The target was a RelE/StbE-family mRNA interferase toxin from a type II toxin-antitoxin system of an Actinomycetes bacterium. Its binding site combined an exposed β-strand edge, a neighbouring helix bearing an aromatic side chain, a cluster of acidic residues and the C-terminal tail.

The target sequence was: MMPFKLEFLDLAFDEWCKLDSAVATRLRKKLDRRLEQPRIESQRLHGTLADCFKIRDDKSGSRVVYVIEDDEHVVLVVSVGKRADGAAYRIAEARRD

The starting design, a 63-residue minibinder, was: EPPPAVFRAADRDPDGSGWTVRLPDGEVPVVRAEITRLSRRRTRYRLTLADGRTLSLVRREPR

All structures and binding effects described here were computed, and experiments would be needed to confirm them.

In the starting model, binder Ser56 and Val58 paired the fifth strand with the backbone of target Phe8 and Asp10. Binder Ala5, Val21, Leu23, Leu55 and Leu57 gathered around target Phe13 on the helix. From the fourth strand, binder Arg44 formed salt bridges with target Glu7 and Glu72, and binder Arg46 also paired with that Glu7. Each mutant was made from the best design so far, called the template, and compared with it.

The first mutant combined Arg44→His with Leu57→Glu, and predicted binding was greatly reduced. No reliable pose emerged. The shorter, mostly neutral histidine probably could not maintain the bridges to target Glu7 and Glu72, while glutamate would put a charge against target Phe13. Either swap could have been responsible.

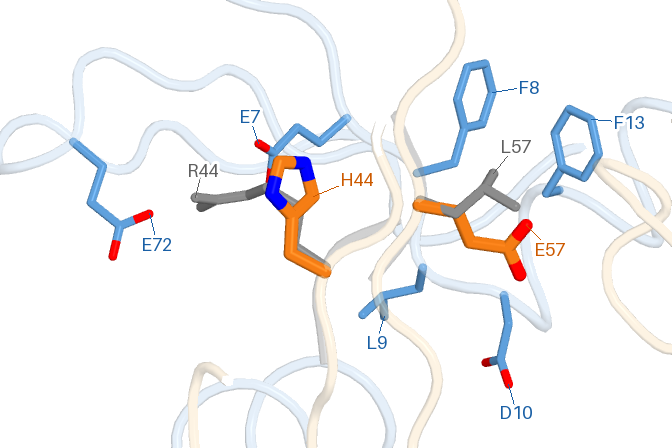
Arg44→His and Leu57→Glu are laid onto the template pose near target Glu7, Phe13 and Glu72, with old side chains gray, new ones orange and target residues blue. In every panel, a dashed line is a polar contact in that particular model; the discussion ignores those that don't recur across predictions.

Arg60→Lys left predicted binding essentially unchanged and was not kept. On the fifth strand, lysine retained the packing and backbone hydrogen bond with target Glu93, lost the salt bridge to it, and reached the backbone of target Arg96. Arginine itself thus appeared dispensable here.

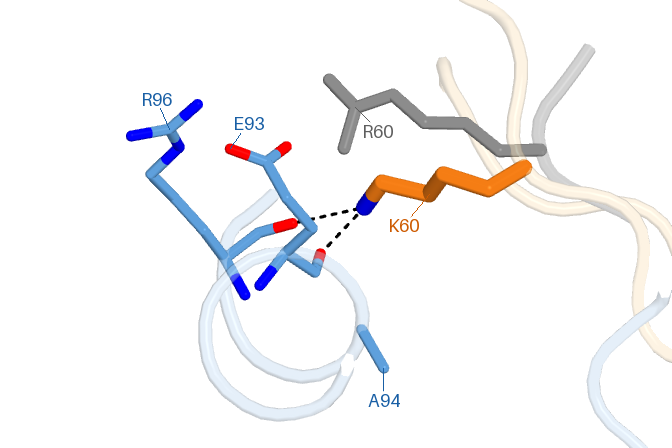
Arg60→Lys is shown beside target Glu93, Ala94 and Arg96.

With Pro3→Leu, predicted binding improved, and the mutant became the template. Neither residue in this N-terminal loop position made steady contact with the target. Elsewhere, binder Pro4 settled against target Phe13, and binder Phe7 and Arg60 engaged target Asp10, while other contacts lapsed, including a hydrogen bond from binder Ser39 to target Asp97. Removing a rigid proline may have let the loop lie differently.

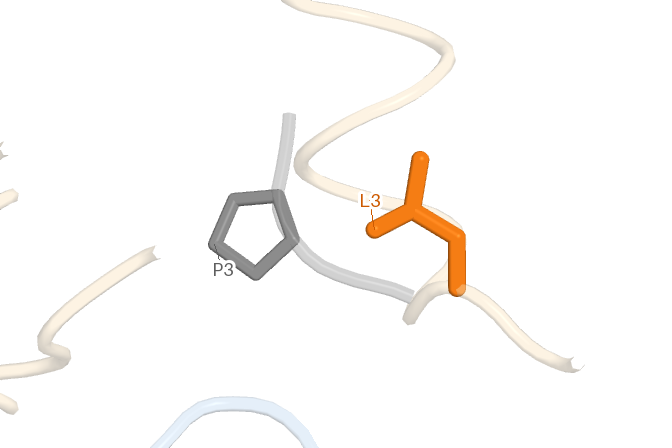
Pro3→Leu is shown with the old binder laid onto the new pose and no target residue close enough to draw.

The Arg59→Leu mutant was expected to be a much weaker binder. This fifth-strand arginine had only grazed target Asp10, whereas leucine lay against target Phe13 in a shifted pose. The recently gained contacts of binder Pro4 and Phe7 disappeared, as did the hydrogen bond from binder Ser56 to target Glu7. The new hydrophobic contact apparently came at the expense of the surrounding interface.

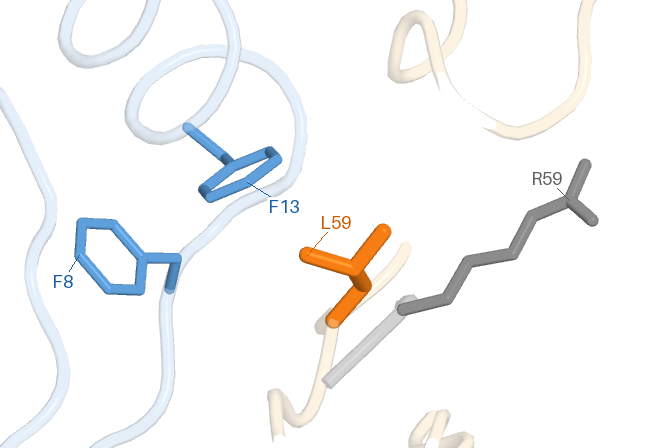
Arg59→Leu appears near target Phe8 and Phe13, with the old binder laid onto the new pose.

Pairing Pro24→Ala with Leu57→Ala sharply reduced predicted binding, and the complex could not be modelled with confidence. In the template, binder Pro24 had rested its loop against target Trp16, Cys17, Ser21 and Ala24, and binder Leu57 had touched target Phe8 and Phe13. Alanine presumably covered too little of these surfaces, although the swaps were not tested separately.

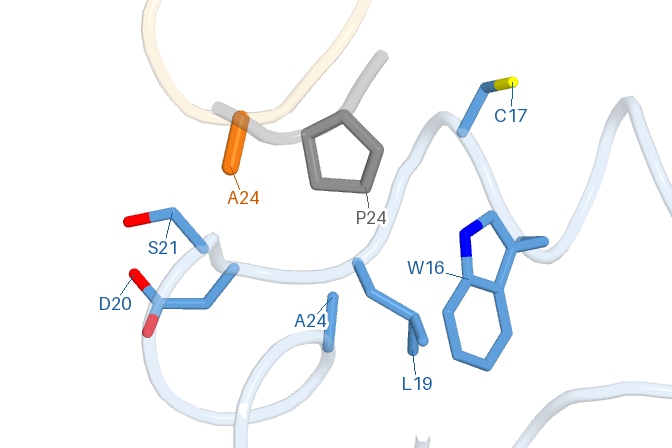
Pro24→Ala is laid onto the template pose beside target Trp16, Cys17, Ser21 and Ala24.

Asp13→Asn together with Arg60→Gln improved predicted binding, and both were carried forward. Binder position 13, in a loop, had no steady target contact before or after. Gln60 exchanged arginine's links to target Asp10 and Glu93 for a hydrogen bond to the backbone of target Arg95, while binder Pro4, Val21 and Pro24 lost some packing. A neutral amide may suit a spot near the target's Arg95 and Arg96, but its share of the gain was not isolated.

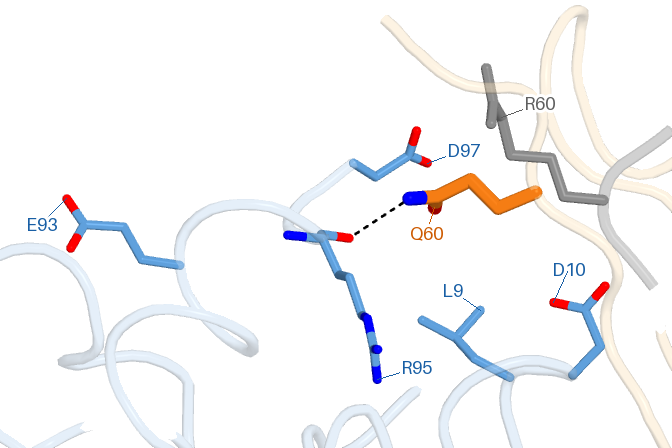
Arg60→Gln is shown among target Asp10, Glu93, Arg95 and Asp97.

A mutant carrying Arg8→Pro and Leu23→Phe, both in loops, was expected to be a weaker binder. Phe23 touched target Phe13 as leucine had, and Pro8 met target Asp10 and Asp14, where arginine had made no steady contact. The pose shifted, however, and binder Arg46 lost its salt bridge to target Glu7, which may have outweighed the added packing.

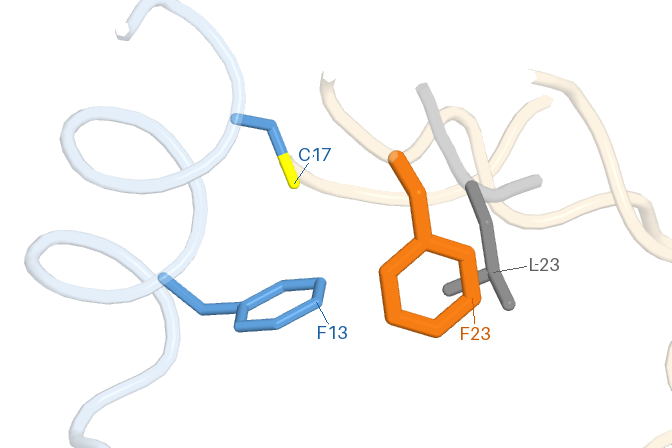
Leu23→Phe is shown next to target Phe13 and Cys17.

Arg8→Pro alone reduced predicted binding greatly. This time the proline made no lasting target contact, and the bridge from binder Arg46 to target Glu7 was again missing. Proline was therefore the likely liability in the preceding pair, perhaps by constraining the loop, and Phe23 may have partly offset it.

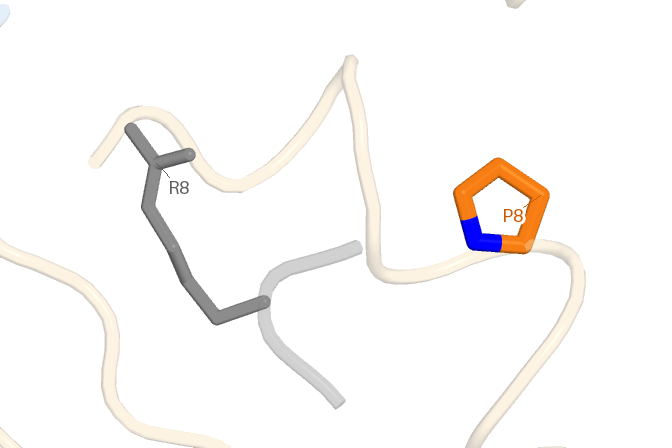
Arg8→Pro is shown with the old binder laid onto the new pose and no target residue within drawing range.

When Leu23→Glu was combined with Arg41→Lys, predicted binding fell steeply. Leucine had packed against target Phe13, but glutamate only brushed that ring and its neighbours. In another loop, Lys41 engaged target Asp97 more closely than arginine had, while binder Arg42 lost a salt bridge to target Glu69. Both the charge beside a hydrophobic patch and the lost bridge were plausible causes.

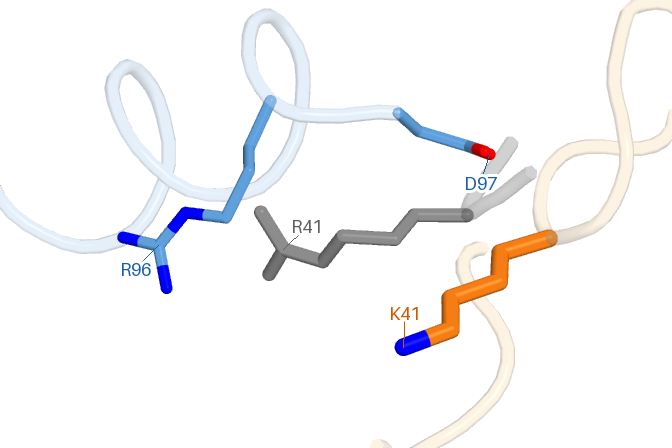
Arg41→Lys is shown beside target Arg96 and Asp97.

Arg42→Lys with Arg63→Ile gave a much weaker predicted binder. In the template, fourth-strand Arg42 bridged target Glu69 and Asp97 and hydrogen-bonded to the backbone of target Arg95; lysine reached only the backbone of target Ala94. At the binder's C-terminus, isoleucine gave up a hydrogen bond to the backbone of target Arg96. Binder Arg44 also lost its bridge to target Glu72. Lysine's amine seemed unable to gather partners as the broad guanidinium group had.

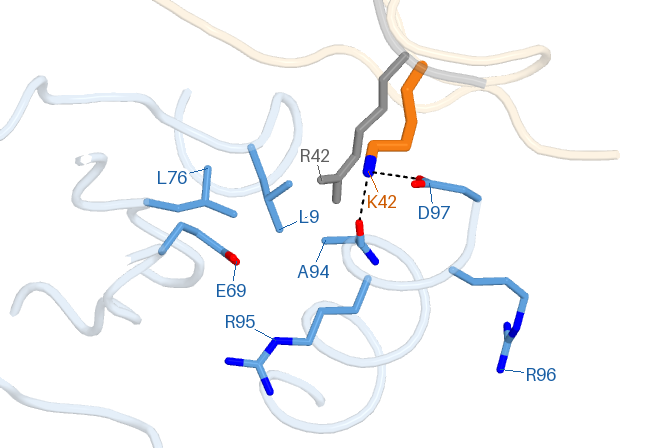
Arg42→Lys is shown among target Glu69, Ala94, Arg95 and Asp97.

The single swap Arg42→His greatly reduced predicted binding. Histidine merely rested against target Ala94, leaving arginine's polar network unmade, and binder Val58 lost contact with target Leu76. Renewed packing by binder Val21 and Pro24 did not compensate. This mutant showed that the prediction depended on Arg42 in its own right.

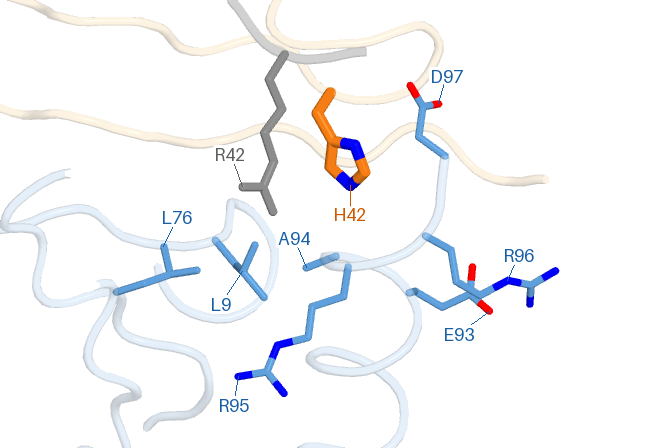
Arg42→His is shown near target Leu76, Ala94, Arg95 and Asp97.

For Pro4→Trp plus Gln60→Lys, predicted binding was severely reduced, with no dependable pose. Binder Pro4 had only skimmed target Asp14, and Gln60 had bonded to the backbone of target Arg95. Since lysine had been tolerated at position 60 in the starting design, the bulky tryptophan was the likelier cause, though the template had since changed.

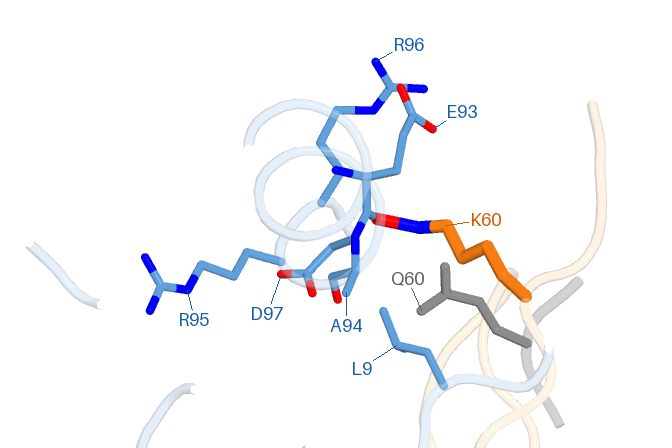
Gln60→Lys is shown with target Leu9 and the stretch from Glu93 to Asp97.

The mutant with Val58→Tyr and Gln60→Glu was expected to bind far more weakly, and it could not be placed reliably on the target. Binder Val58 had joined the strand pairing while fitting against target Leu9 and Leu76. Tyrosine may have been too large for that space, and glutamate may have been repelled by target Glu93.

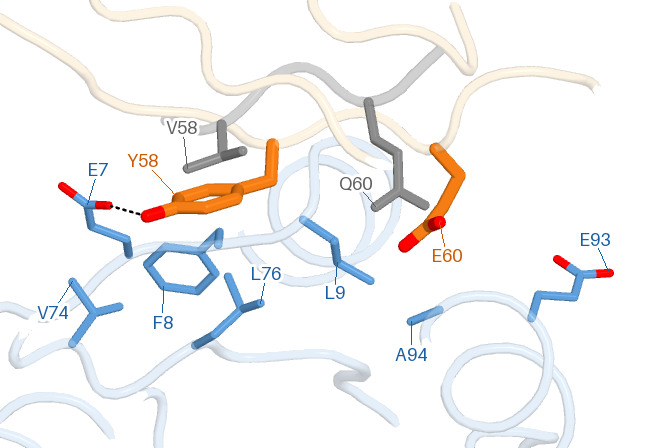
Val58→Tyr and Gln60→Glu are shown near target Phe8, Leu9, Leu76 and Glu93.

Leu3→Ala with Gln60→His brought a large reduction in predicted binding. Alanine lost leucine's glancing contact with target Asp14. Histidine left the backbone of target Arg95 for that of Glu93 and lay against target Glu93 and Ala94. New salt bridges formed elsewhere, so the contacts did not readily explain the size of the loss.

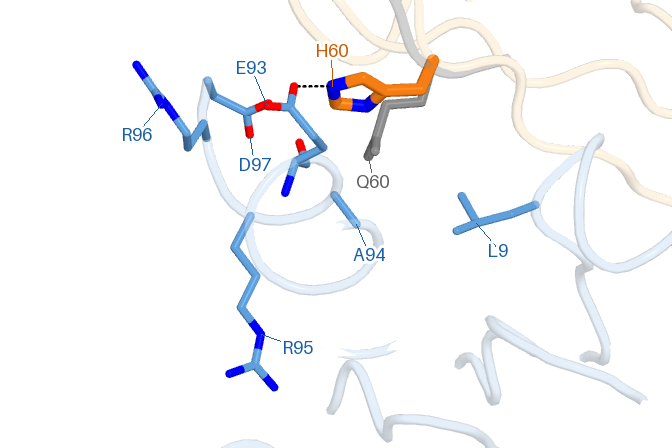
Gln60→His is shown beside target Glu93, Ala94 and Arg95.

Phe7→Leu combined with Glu61→Arg was expected to make a stronger binder, and this mutant became the template. Phenylalanine had lightly touched target Asp10, but neither new loop residue held a steady contact. The visible gain was binder Val6 packing against target Phe13. Loop adjustment or a more positive charge near an acidic site might have helped, but neither swap could be credited alone.

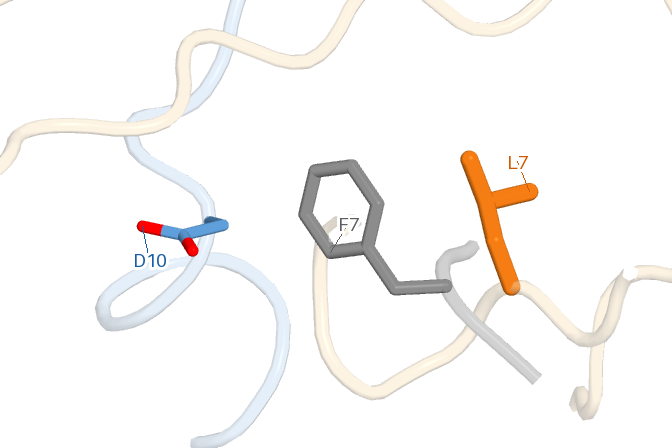
Phe7→Leu is shown near target Asp10.

Predicted binding was reduced by Val6→Asn together with Arg59→Asp. Polar Asn6 gave up valine's packing against target Phe13, and Asp59 put a negative charge close to target Asp10, against which arginine had packed in this template. Binder Arg42 also lost its bridge to target Asp97. New contacts from binder Leu7 and Arg8 evidently did not make up the difference.

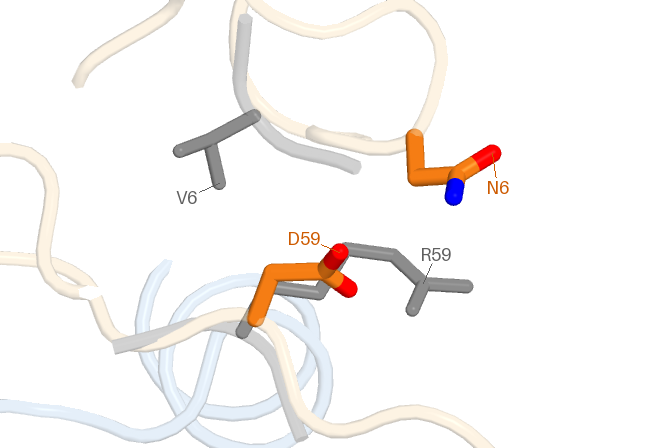
Val6→Asn and Arg59→Asp are shown with the old binder laid onto the new pose and no target residue near enough to draw.

Leu23→Ala and Gln60→Leu together reduced predicted binding sharply. Alanine no longer reached target Phe13. Leu60 packed against target Leu9, Glu93 and Ala94, but its side chain could not hydrogen-bond to target Arg95, and binder Arg42 let go of target Asp97. The loss could have arisen at the helix, the tail or both.

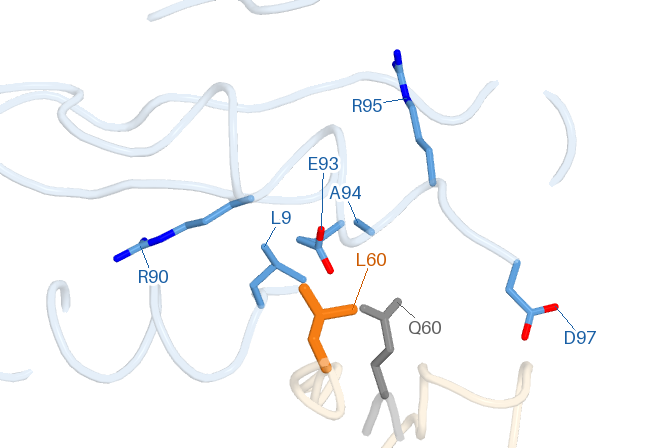
Gln60→Leu is shown among target Leu9, Glu93, Ala94 and Arg95.

After Arg63→Lys, predicted binding was about the same, and the template was retained. Lysine lost the terminal arginine's hydrogen bond to the backbone of target Arg96, suggesting that this bond contributed little. That also pointed to position 42 as the likelier source of the earlier loss with Arg42→Lys and Arg63→Ile.

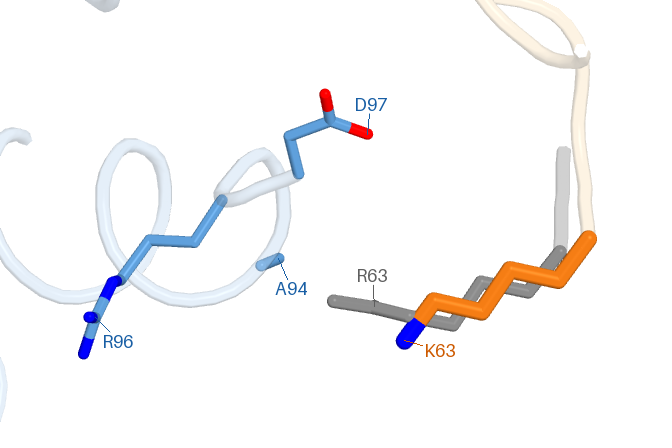
Arg63→Lys is shown near target Ala94, Arg96 and Asp97.

The best design overall carried Pro3→Leu, Phe7→Leu, Asp13→Asn, Arg60→Gln and Glu61→Arg. It had a confidently modelled interface and was expected to be a much stronger binder than the starting design.

Its sequence was: EPLPAVLRAADRNPDGSGWTVRLPDGEVPVVRAEITRLSRRRTRYRLTLADGRTLSLVRQRPR

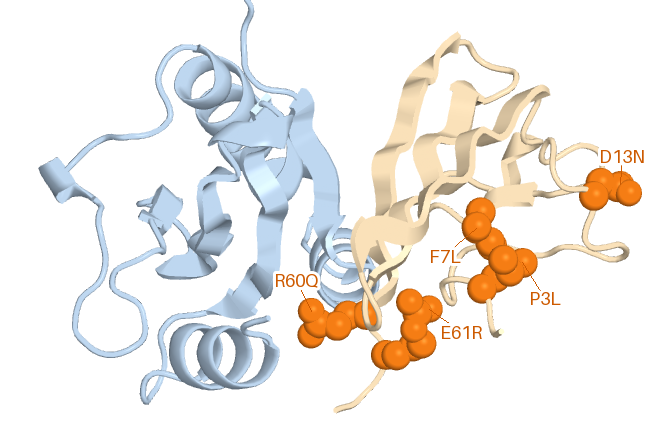
The final complex is shown with the target pale blue, the binder pale orange and the side chains that differ from the start as orange spheres.

The predictions favored a binder that paired its fifth strand with the target's strand edge through Ser56 and Val58, with the compact valine fitting against target Leu9 and Leu76. Target Phe13 called for hydrophobic cover, supplied by binder Val6, Leu23, Leu55 and Leu57. The target's acidic Glu7, Glu69, Glu72 and Asp97 were met by arginines at binder positions 41, 42, 44 and 46, with the clearest evidence for Arg42. Arginine was also favored at binder position 59, and glutamine served at 60, though it was introduced only alongside another swap. Most retained swaps lay in loops without steady target contact, so that periphery appeared to offer the most room for improvement.

The predictions disfavored proline at binder position 8, histidine at 42 and leucine at 59. Less directly, paired swaps argued against shrinking or charging Leu23 and Leu57, adding bulk at positions 4 and 58, and placing acidic residues at 59 and 60. Extra packing did not improve predicted binding in mutants that disturbed the salt bridges of the binder's fourth strand.